The target was a DUF771 domain-containing protein from Lactobacillaceae.

Target sequence: MSVLLEILKSATPAERQEAAKMLKPYLTVEEKPQKPLRFLSTKEFKARLPRQKNEAWIRDVLLEREPILKQWVYGLHGGKGVKVRFDPAAVDWVLEHRHEIDWRG

Starting minibinder sequence: SAKEPIRRKAEALRDAADGDNRARNEASNAIFDALEDEDAGFPASMRAELLSIASRINKGKESKKDLADELLDILKKY

Here is the predicted structure of the unmutated complex.
């Protein structure tokens, strides 16, 4: 017992950090995988809107009127073969702010 | 592994000419395909890094080589 304590007492900060690194696999619970993200296509996003709007209106009008939504949109203006993907949080934001959105056009 | 499709597109992106939008779009698309894969098993911190770099690749404002190297580093880290 006391030999281990004497070693730790005499260790430099760097030596203590290295010892902690060597022990980490035995003391740390490995980060568990999370479930995959579920992105919505533009068609699926459209189906969840509180107003009937076509896909072009969503991409060209909605996202320009409410640019905060772009933080949840991926592949917008991507080339051939790149899917447009919506984080479901975009739906939540639209529903929460539906009375503030300009739905004309 | 679930990382292999991403790694192939990252290497293609690293080797691509600066104006090659196809390589950029294919790399980001491979990342999003993997993030949607139920069998991938990526840790939460890895998923956050992949999502962040996929967004940066899509924006096209940073060097393709730098982003490709960073993406490969993420794959090695996990």
């Amino acid at each position: 017992m006391s030999v281990l304590l004497e070693i730790l007492k005499s260790a430099t900060p760097a030596e203590r950090q290295e010892a902690a690194k060597m022990l980490k696999p035995y003391l740390t619970v490995e980060e568990k995988p999370q479930k995959p993200l579920r992105f919505l296509s533009t068609k699926e996003f459209k189906a969840r809107l509180p107003r009937q709007k076509n896909e072009a209106w969503i991409r060209d009008v909605l996202l320009e009127r409410e640019p905060i939504l772009k933080q949840w949109v991926y592949g917008l203006h991507g080339g051939k073969g790149v899917k447009v993907r919506f984080d479901p949080a975009a739906v939540d934001w639209v529903l929460e702010h539906r009375h503030e959105i300009d739905w004309r056009g | 592994s679930a990382k292999e499709p991403i790694r192939r597109k990252a290497e293609a992106l690293r080797d691509a000419a600066d104006g090659d939008n196809r390589a950029r779009n294919e790399a980001s698309n491979a990342i999003f395909d993997a993030l949607e894969d139920e069998d991938a098993g990526f840790p939460a911190s890895m998923r956050a890094e992949l999502l962040s770099i996929a967004s940066r690749i899509n924006k096209g404002k940073e060097s393709k080589k730098d982003l490709a190297d960073e993406l490969l580093d993420i794959l090695k880290k996990y």

All structures and effects on binding described here came from computation, not from experiment.

The first variant changed the binder's glutamate 36 to lysine in helix 2 and arginine 47 to lysine in helix 3. Predicted affinity fell. Neither this variant nor the starting design could be placed reliably on the target, so no contacts explained the drop. The starting design remained the template for further mutations.

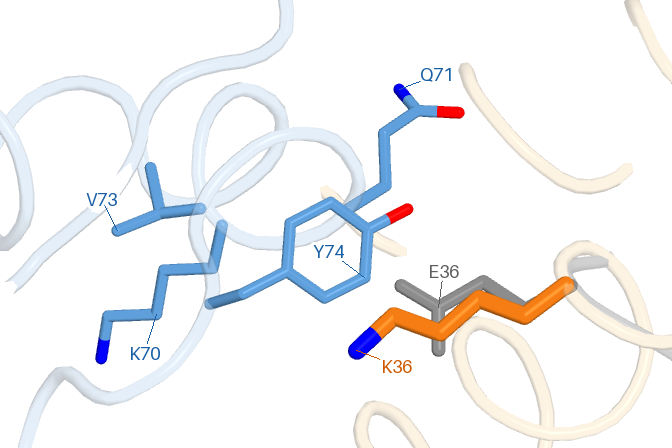
Glutamate 36 to lysine near target Lys70, Gln71, Val73 and Tyr74, with the old binder overlaid on the new pose (old side chain gray, new one orange, target residues blue). Here and below, any dashes link polar atoms that lie close in one sampled model; the discussion ignores those that don't recur across predictions.

Mutating glycine 41 to methionine, in a binder loop, left predicted affinity about level. The added hydrophobic side chain brought no dependable binding pose, and the template was unchanged.

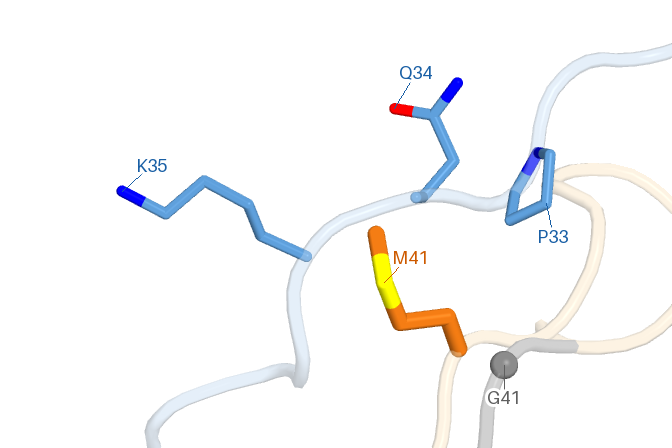
Glycine 41 to methionine, with target Pro33, Gln34 and Lys35.

With asparagine 25 to methionine in helix 2 and leucine 51 to methionine in helix 3, predicted affinity declined. The binder's placement was still uncertain, leaving no structural explanation, and both mutations were dropped.

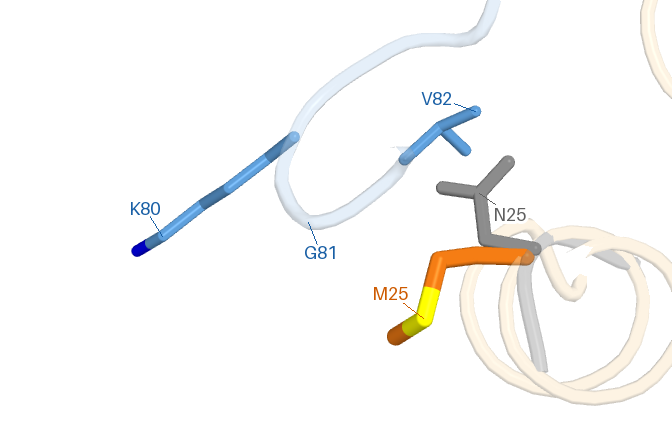
Asparagine 25 to methionine near target Lys80, Gly81 and Val82, with the old binder overlaid on the new pose.

Glycine 41 to glutamate, alanine 44 to lysine and leucine 51 to glutamate together lowered predicted affinity. They put three charges on the loop and helix 3, but without a trustworthy pose the loss could not be traced to any of them. None was kept.

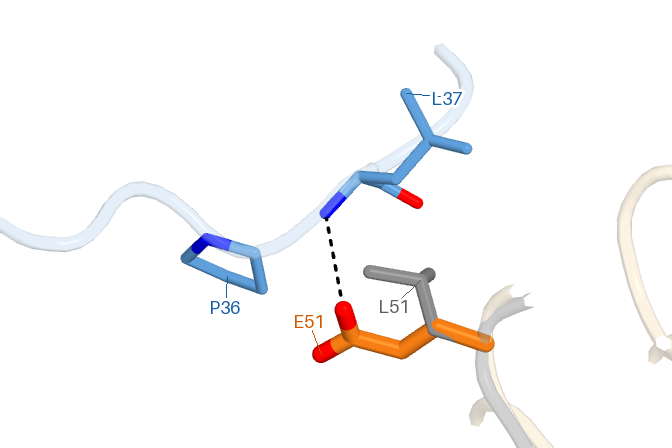
Leucine 51 to glutamate near target Pro36 and Leu37, with the old binder overlaid on the new pose.

The next variant paired glutamate 4 to leucine in helix 1 with glutamate 36 to aspartate. Predicted affinity hardly moved. Removing one acid and shortening another left the docking unresolved, and the starting design stayed as the template.

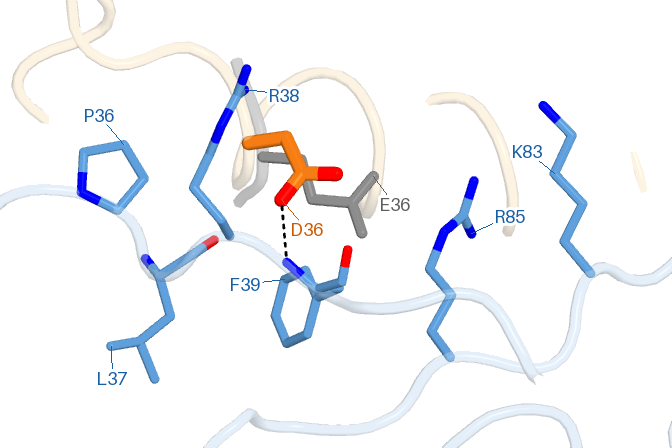
Glutamate 36 to aspartate, with target Pro36, Leu37, Arg38, Phe39, Lys83 and Arg85.

Phenylalanine 32 to leucine, in helix 2, raised predicted affinity sharply. The binder now took a well-defined position, with its Leu32 nestled against target Phe39, Tyr74 and Arg85. Leucine kept the site hydrophobic while being smaller than phenylalanine, which may have let the helix settle against the two aromatic rings. This variant became the template.

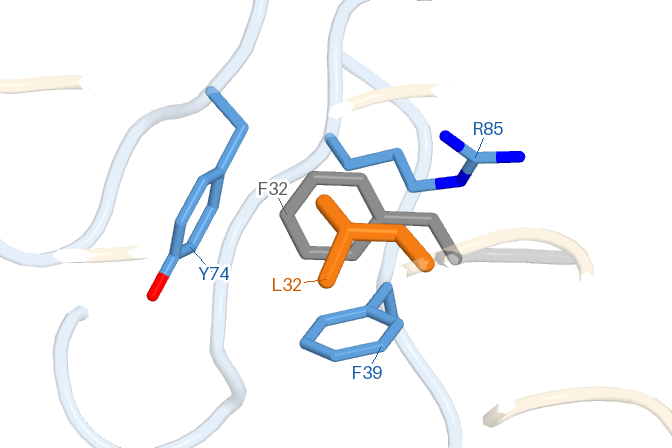
Phenylalanine 32 to leucine, with target Phe39, Tyr74 and Arg85.

When glutamate 36 was changed to arginine, predicted affinity fell steeply. In the template, binder Glu36 had lain against target Phe39, hydrogen-bonded to its backbone and formed a salt bridge with target Arg85. Reversing the charge would replace that attraction with repulsion, a likely reason the variant had no reliable pose. Glu36 was retained.

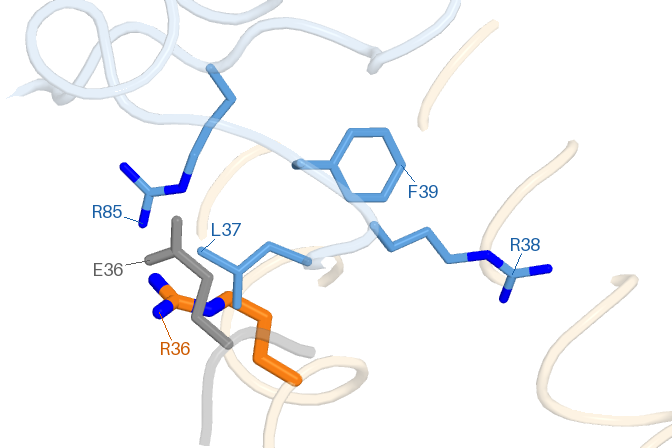
Glutamate 36 to arginine, with target Leu37, Arg38, Phe39 and Arg85.

A variant combining leucine 32 to glutamine, leucine 51 to serine and serine 55 to alanine showed a large fall in predicted affinity. Binder Leu32 had met target Phe39, Tyr74 and Arg85, binder Leu51 had rested on target Leu37 and Phe39, and binder Ser55 had only grazed target Gln71 and Tyr74. Making both leucines polar probably stripped away the hydrophobic cover around Phe39, though the effects were not separated. The pose became uncertain, and the template stood.

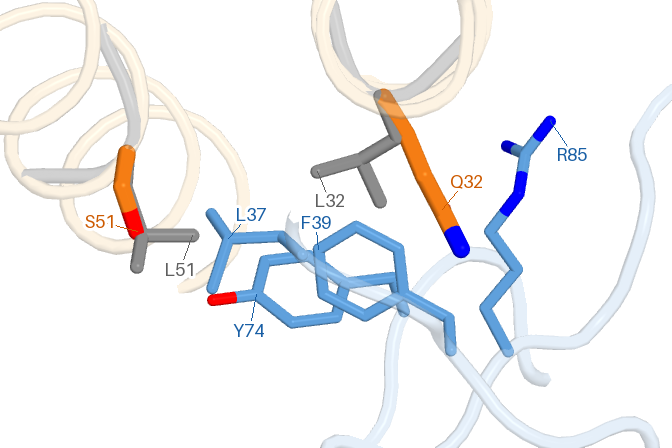
Leucine 32 to glutamine and leucine 51 to serine near target Leu37, Phe39, Tyr74 and Arg85, with the variant overlaid on the earlier design's pose.

Leucine 32 to histidine with arginine 47 to lysine also sent predicted affinity far down. The complex was no longer well defined. Binder Arg47 had merely brushed target Pro36 and Leu37, so the likelier cause was a polar ring replacing leucine among the target's aromatic side chains. Neither mutation was carried forward.

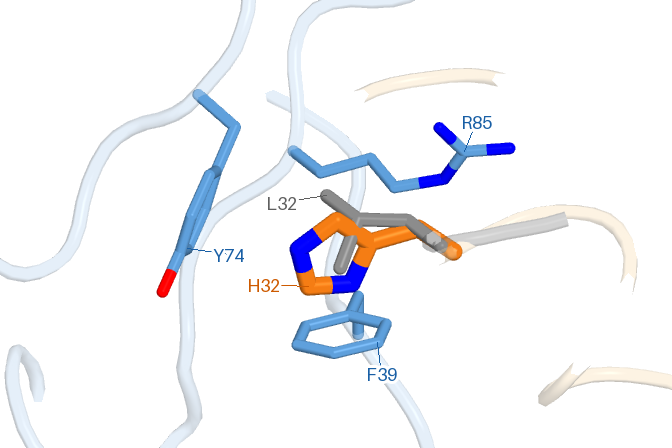
Leucine 32 to histidine near target Phe39, Tyr74 and Arg85, with the variant overlaid on the earlier design's pose.

After aspartate 33 to proline and leucine 35 to alanine, both in helix 2, predicted affinity dropped heavily. Binder Asp33 had formed salt bridges with target Lys83 and Arg85, and binder Leu35 had leaned on target Leu37. Proline removed the charge and could have distorted the helix, while alanine offered less hydrophobic surface. Either might have cost the binder its defined pose, and the variant was set aside.

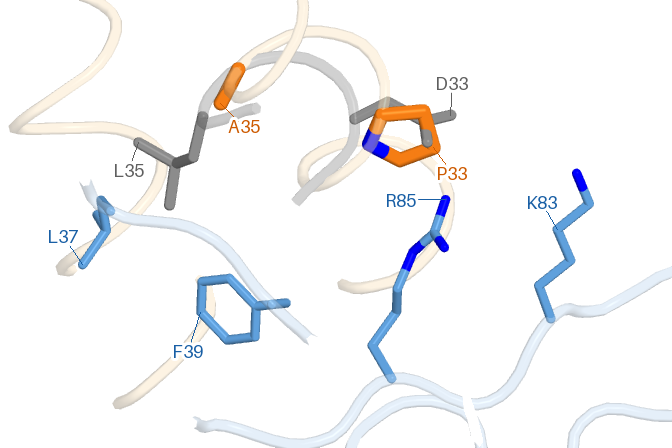
Aspartate 33 to proline and leucine 35 to alanine, with target Leu37, Phe39, Lys83 and Arg85.

Leucine 72 to isoleucine, in helix 4, made no appreciable difference to predicted affinity. Neither side chain kept up any contact with the target, consistent with a conservative swap away from the interface. The template kept Leu72.

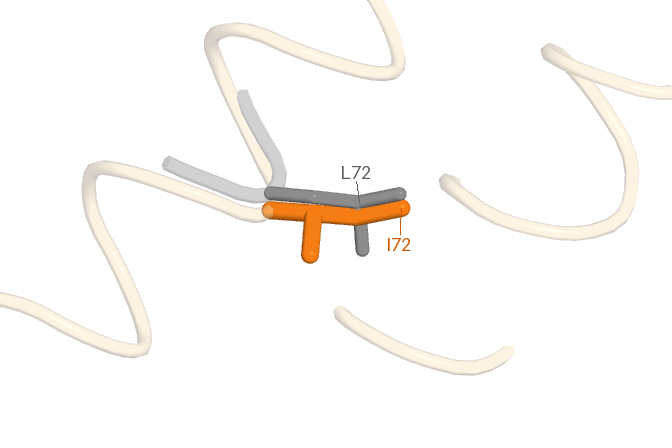
Leucine 72 to isoleucine, with no target residue close enough to be drawn.

The next variant carried proline 43 to threonine in the loop, with arginine 47 to glutamine and serine 55 to alanine in helix 3. Predicted affinity rose substantially. Binder Thr43 lay against target Glu31, where proline had made no lasting contact. Binder Gln47 replaced arginine's glancing contacts by fitting against target Gln34 and Leu37 and hydrogen-bonding to the backbone of target Lys35. Binder Ala55 only skimmed target Tyr74.

Elsewhere, binder Glu38 gained a salt bridge with target Arg38, binder Leu35 reached target Phe39, and binder Asn29 formed a backbone hydrogen bond with target Arg85. Neutral polar groups may have suited this extended, lysine-rich stretch of the target better than proline and arginine did, but no mutation could be credited alone. All three entered the template.

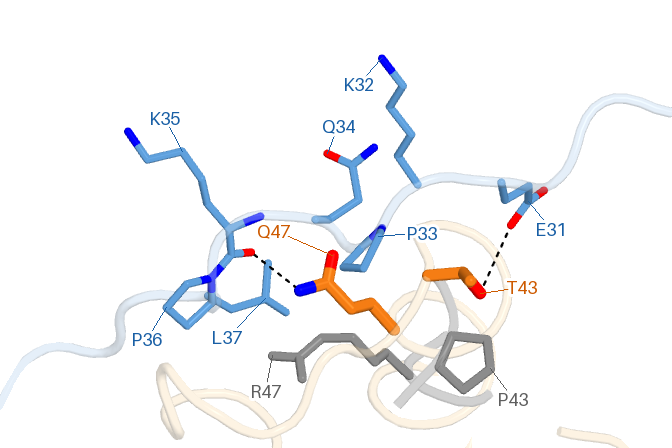
Arginine 47 to glutamine and proline 43 to threonine, with the target stretch from Glu31 to Leu37.

Predicted affinity held roughly steady with serine 28 to leucine in helix 2. Binder Leu28 made fuller contact with target Tyr74 than serine had, and binder Asn25 and Asn58 gained hydrogen bonds to the backbones of target Gly78 and Gly75, respectively. However, packing was lost between binder Asn25 and target Gly78, binder Asn29 and target Val82, and binder Leu35 and target Phe39. Gains and losses apparently cancelled, and the mutation was not adopted.

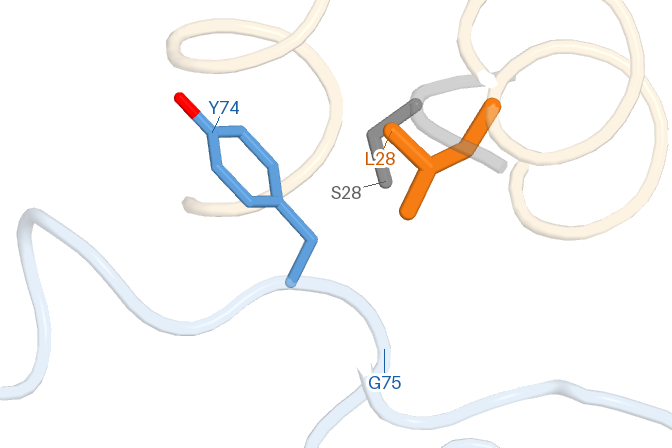
Serine 28 to leucine, with target Tyr74 and Gly75.

Aspartate 33 to glutamate, glutamate 36 to arginine and alanine 55 to arginine together produced a steep fall in predicted affinity. Both of the original acids had paired with target Arg85, while binder Ala55 had sat at the edge of target Tyr74. The variant could not be docked with confidence. Arg36 had been enough to do this earlier, so the other two mutations could not be judged. The template was kept.

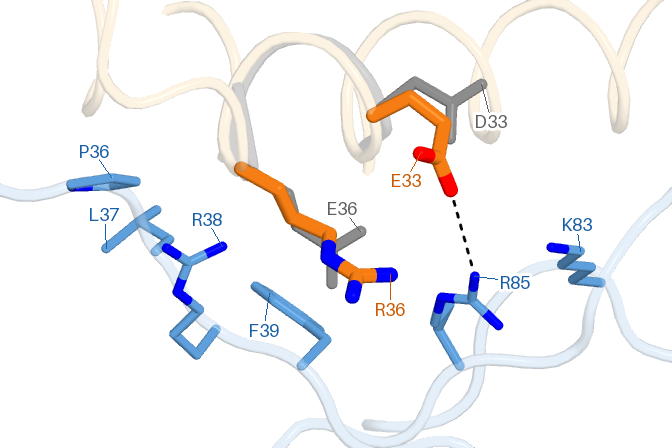
Glutamate 36 to arginine and aspartate 33 to glutamate, with target Pro36, Leu37, Arg38, Phe39, Lys83 and Arg85.

Leucine 32 to phenylalanine, combined with serine 45 to proline in helix 3, cut predicted affinity markedly. Binder Phe32 touched the same three target residues as leucine had. Binder Pro45 still met target Glu31 but, lacking a hydroxyl and a backbone NH, lost serine's hydrogen bonds to it.

Binder Asn25 and Asn29 also shifted, giving up packing against target Gly78 and Val82 and a backbone bond with target Arg85, and bonding instead to the backbones of target Lys80 and Gly81. Binder Leu51 reached target Tyr74. The bulkier ring and the lost Glu31 bonds could both have contributed, and the variant was discarded.

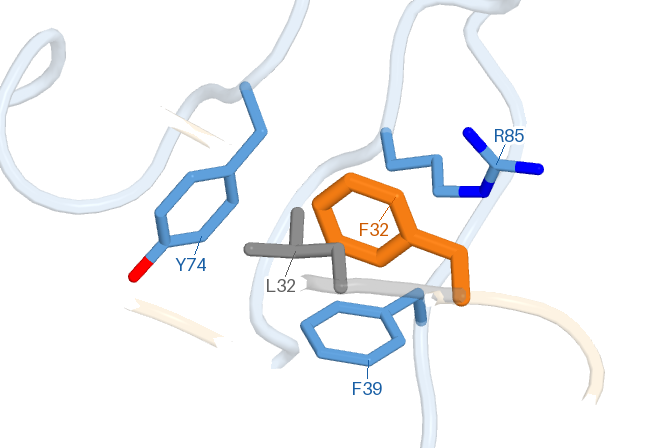
Leucine 32 to phenylalanine, with target Phe39, Tyr74 and Arg85.

With serine 28 to valine and glutamate 49 to aspartate, predicted affinity rose. Binder Val28 and Ala55 both now sat against target Tyr74, and binder Asn29 and Asn58 gained hydrogen bonds to the backbones of target Gly81 and Gly75, respectively. Binder Asn29 lost its backbone bond with target Arg85, and binder Leu35 moved off target Phe39.

Unlike the Leu28 variant, this one preserved the packing against target Gly78 and Val82, suggesting that valine could cover Tyr74 without displacing its neighbors. Binder position 49, in helix 3, had no persistent target contact before or after, although an indirect effect could not be excluded. Both mutations were kept.

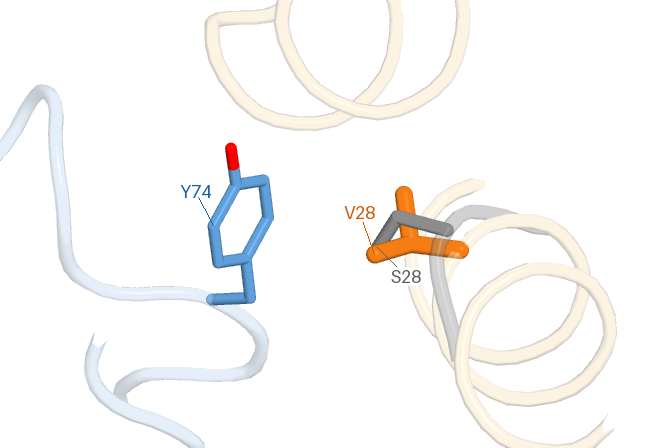
Serine 28 to valine, with target Tyr74.

That variant was the best overall, with a confidently modelled interface and a predicted affinity far above that of the starting design. It differed from the start by Val28, Leu32, Thr43, Gln47, Asp49 and Ala55.

Final minibinder sequence: SAKEPIRRKAEALRDAADGDNRARNEAVNAILDALEDEDAGFTASMQADLLSIAARINKGKESKKDLADELLDILKKY

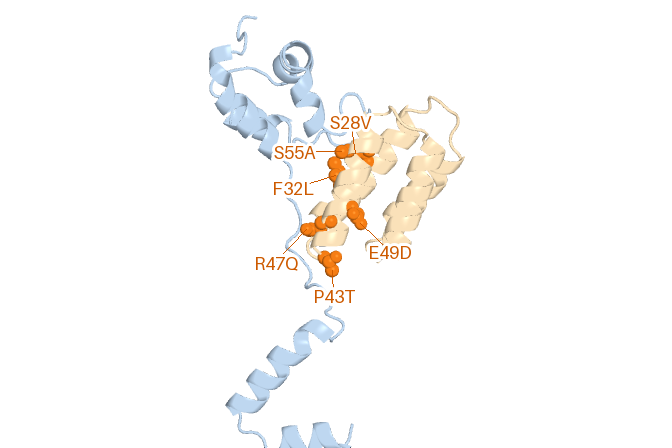
The whole final complex, with the target pale blue, the binder pale orange and the side chains that differ from the start as orange spheres.

The predictions favored a binder that covered target Leu37, Phe39 and Tyr74 with aliphatic side chains from helices 2 and 3. Leucine at binder position 32 had the clearest support, accompanied by leucines at 35 and 51 and the smaller Val28 and Ala55 beside the tyrosine. Next to this patch, they favored acids at binder positions 33 and 36, facing target Lys83 and Arg85.

Polar side chains held the edges of the modelled interface. Binder Thr43, Ser45 and Gln47 hydrogen-bonded along the target stretch from Glu31 to Lys35, while binder Arg22, Asn29 and Asn58 bonded to exposed target backbone between Val73 and Lys83.

The predictions argued most directly against phenylalanine at binder position 32 and arginine at 36. Polar replacements at 32 or 51 and prolines at 33 or 45 also appeared best avoided, although these were only tried alongside other mutations.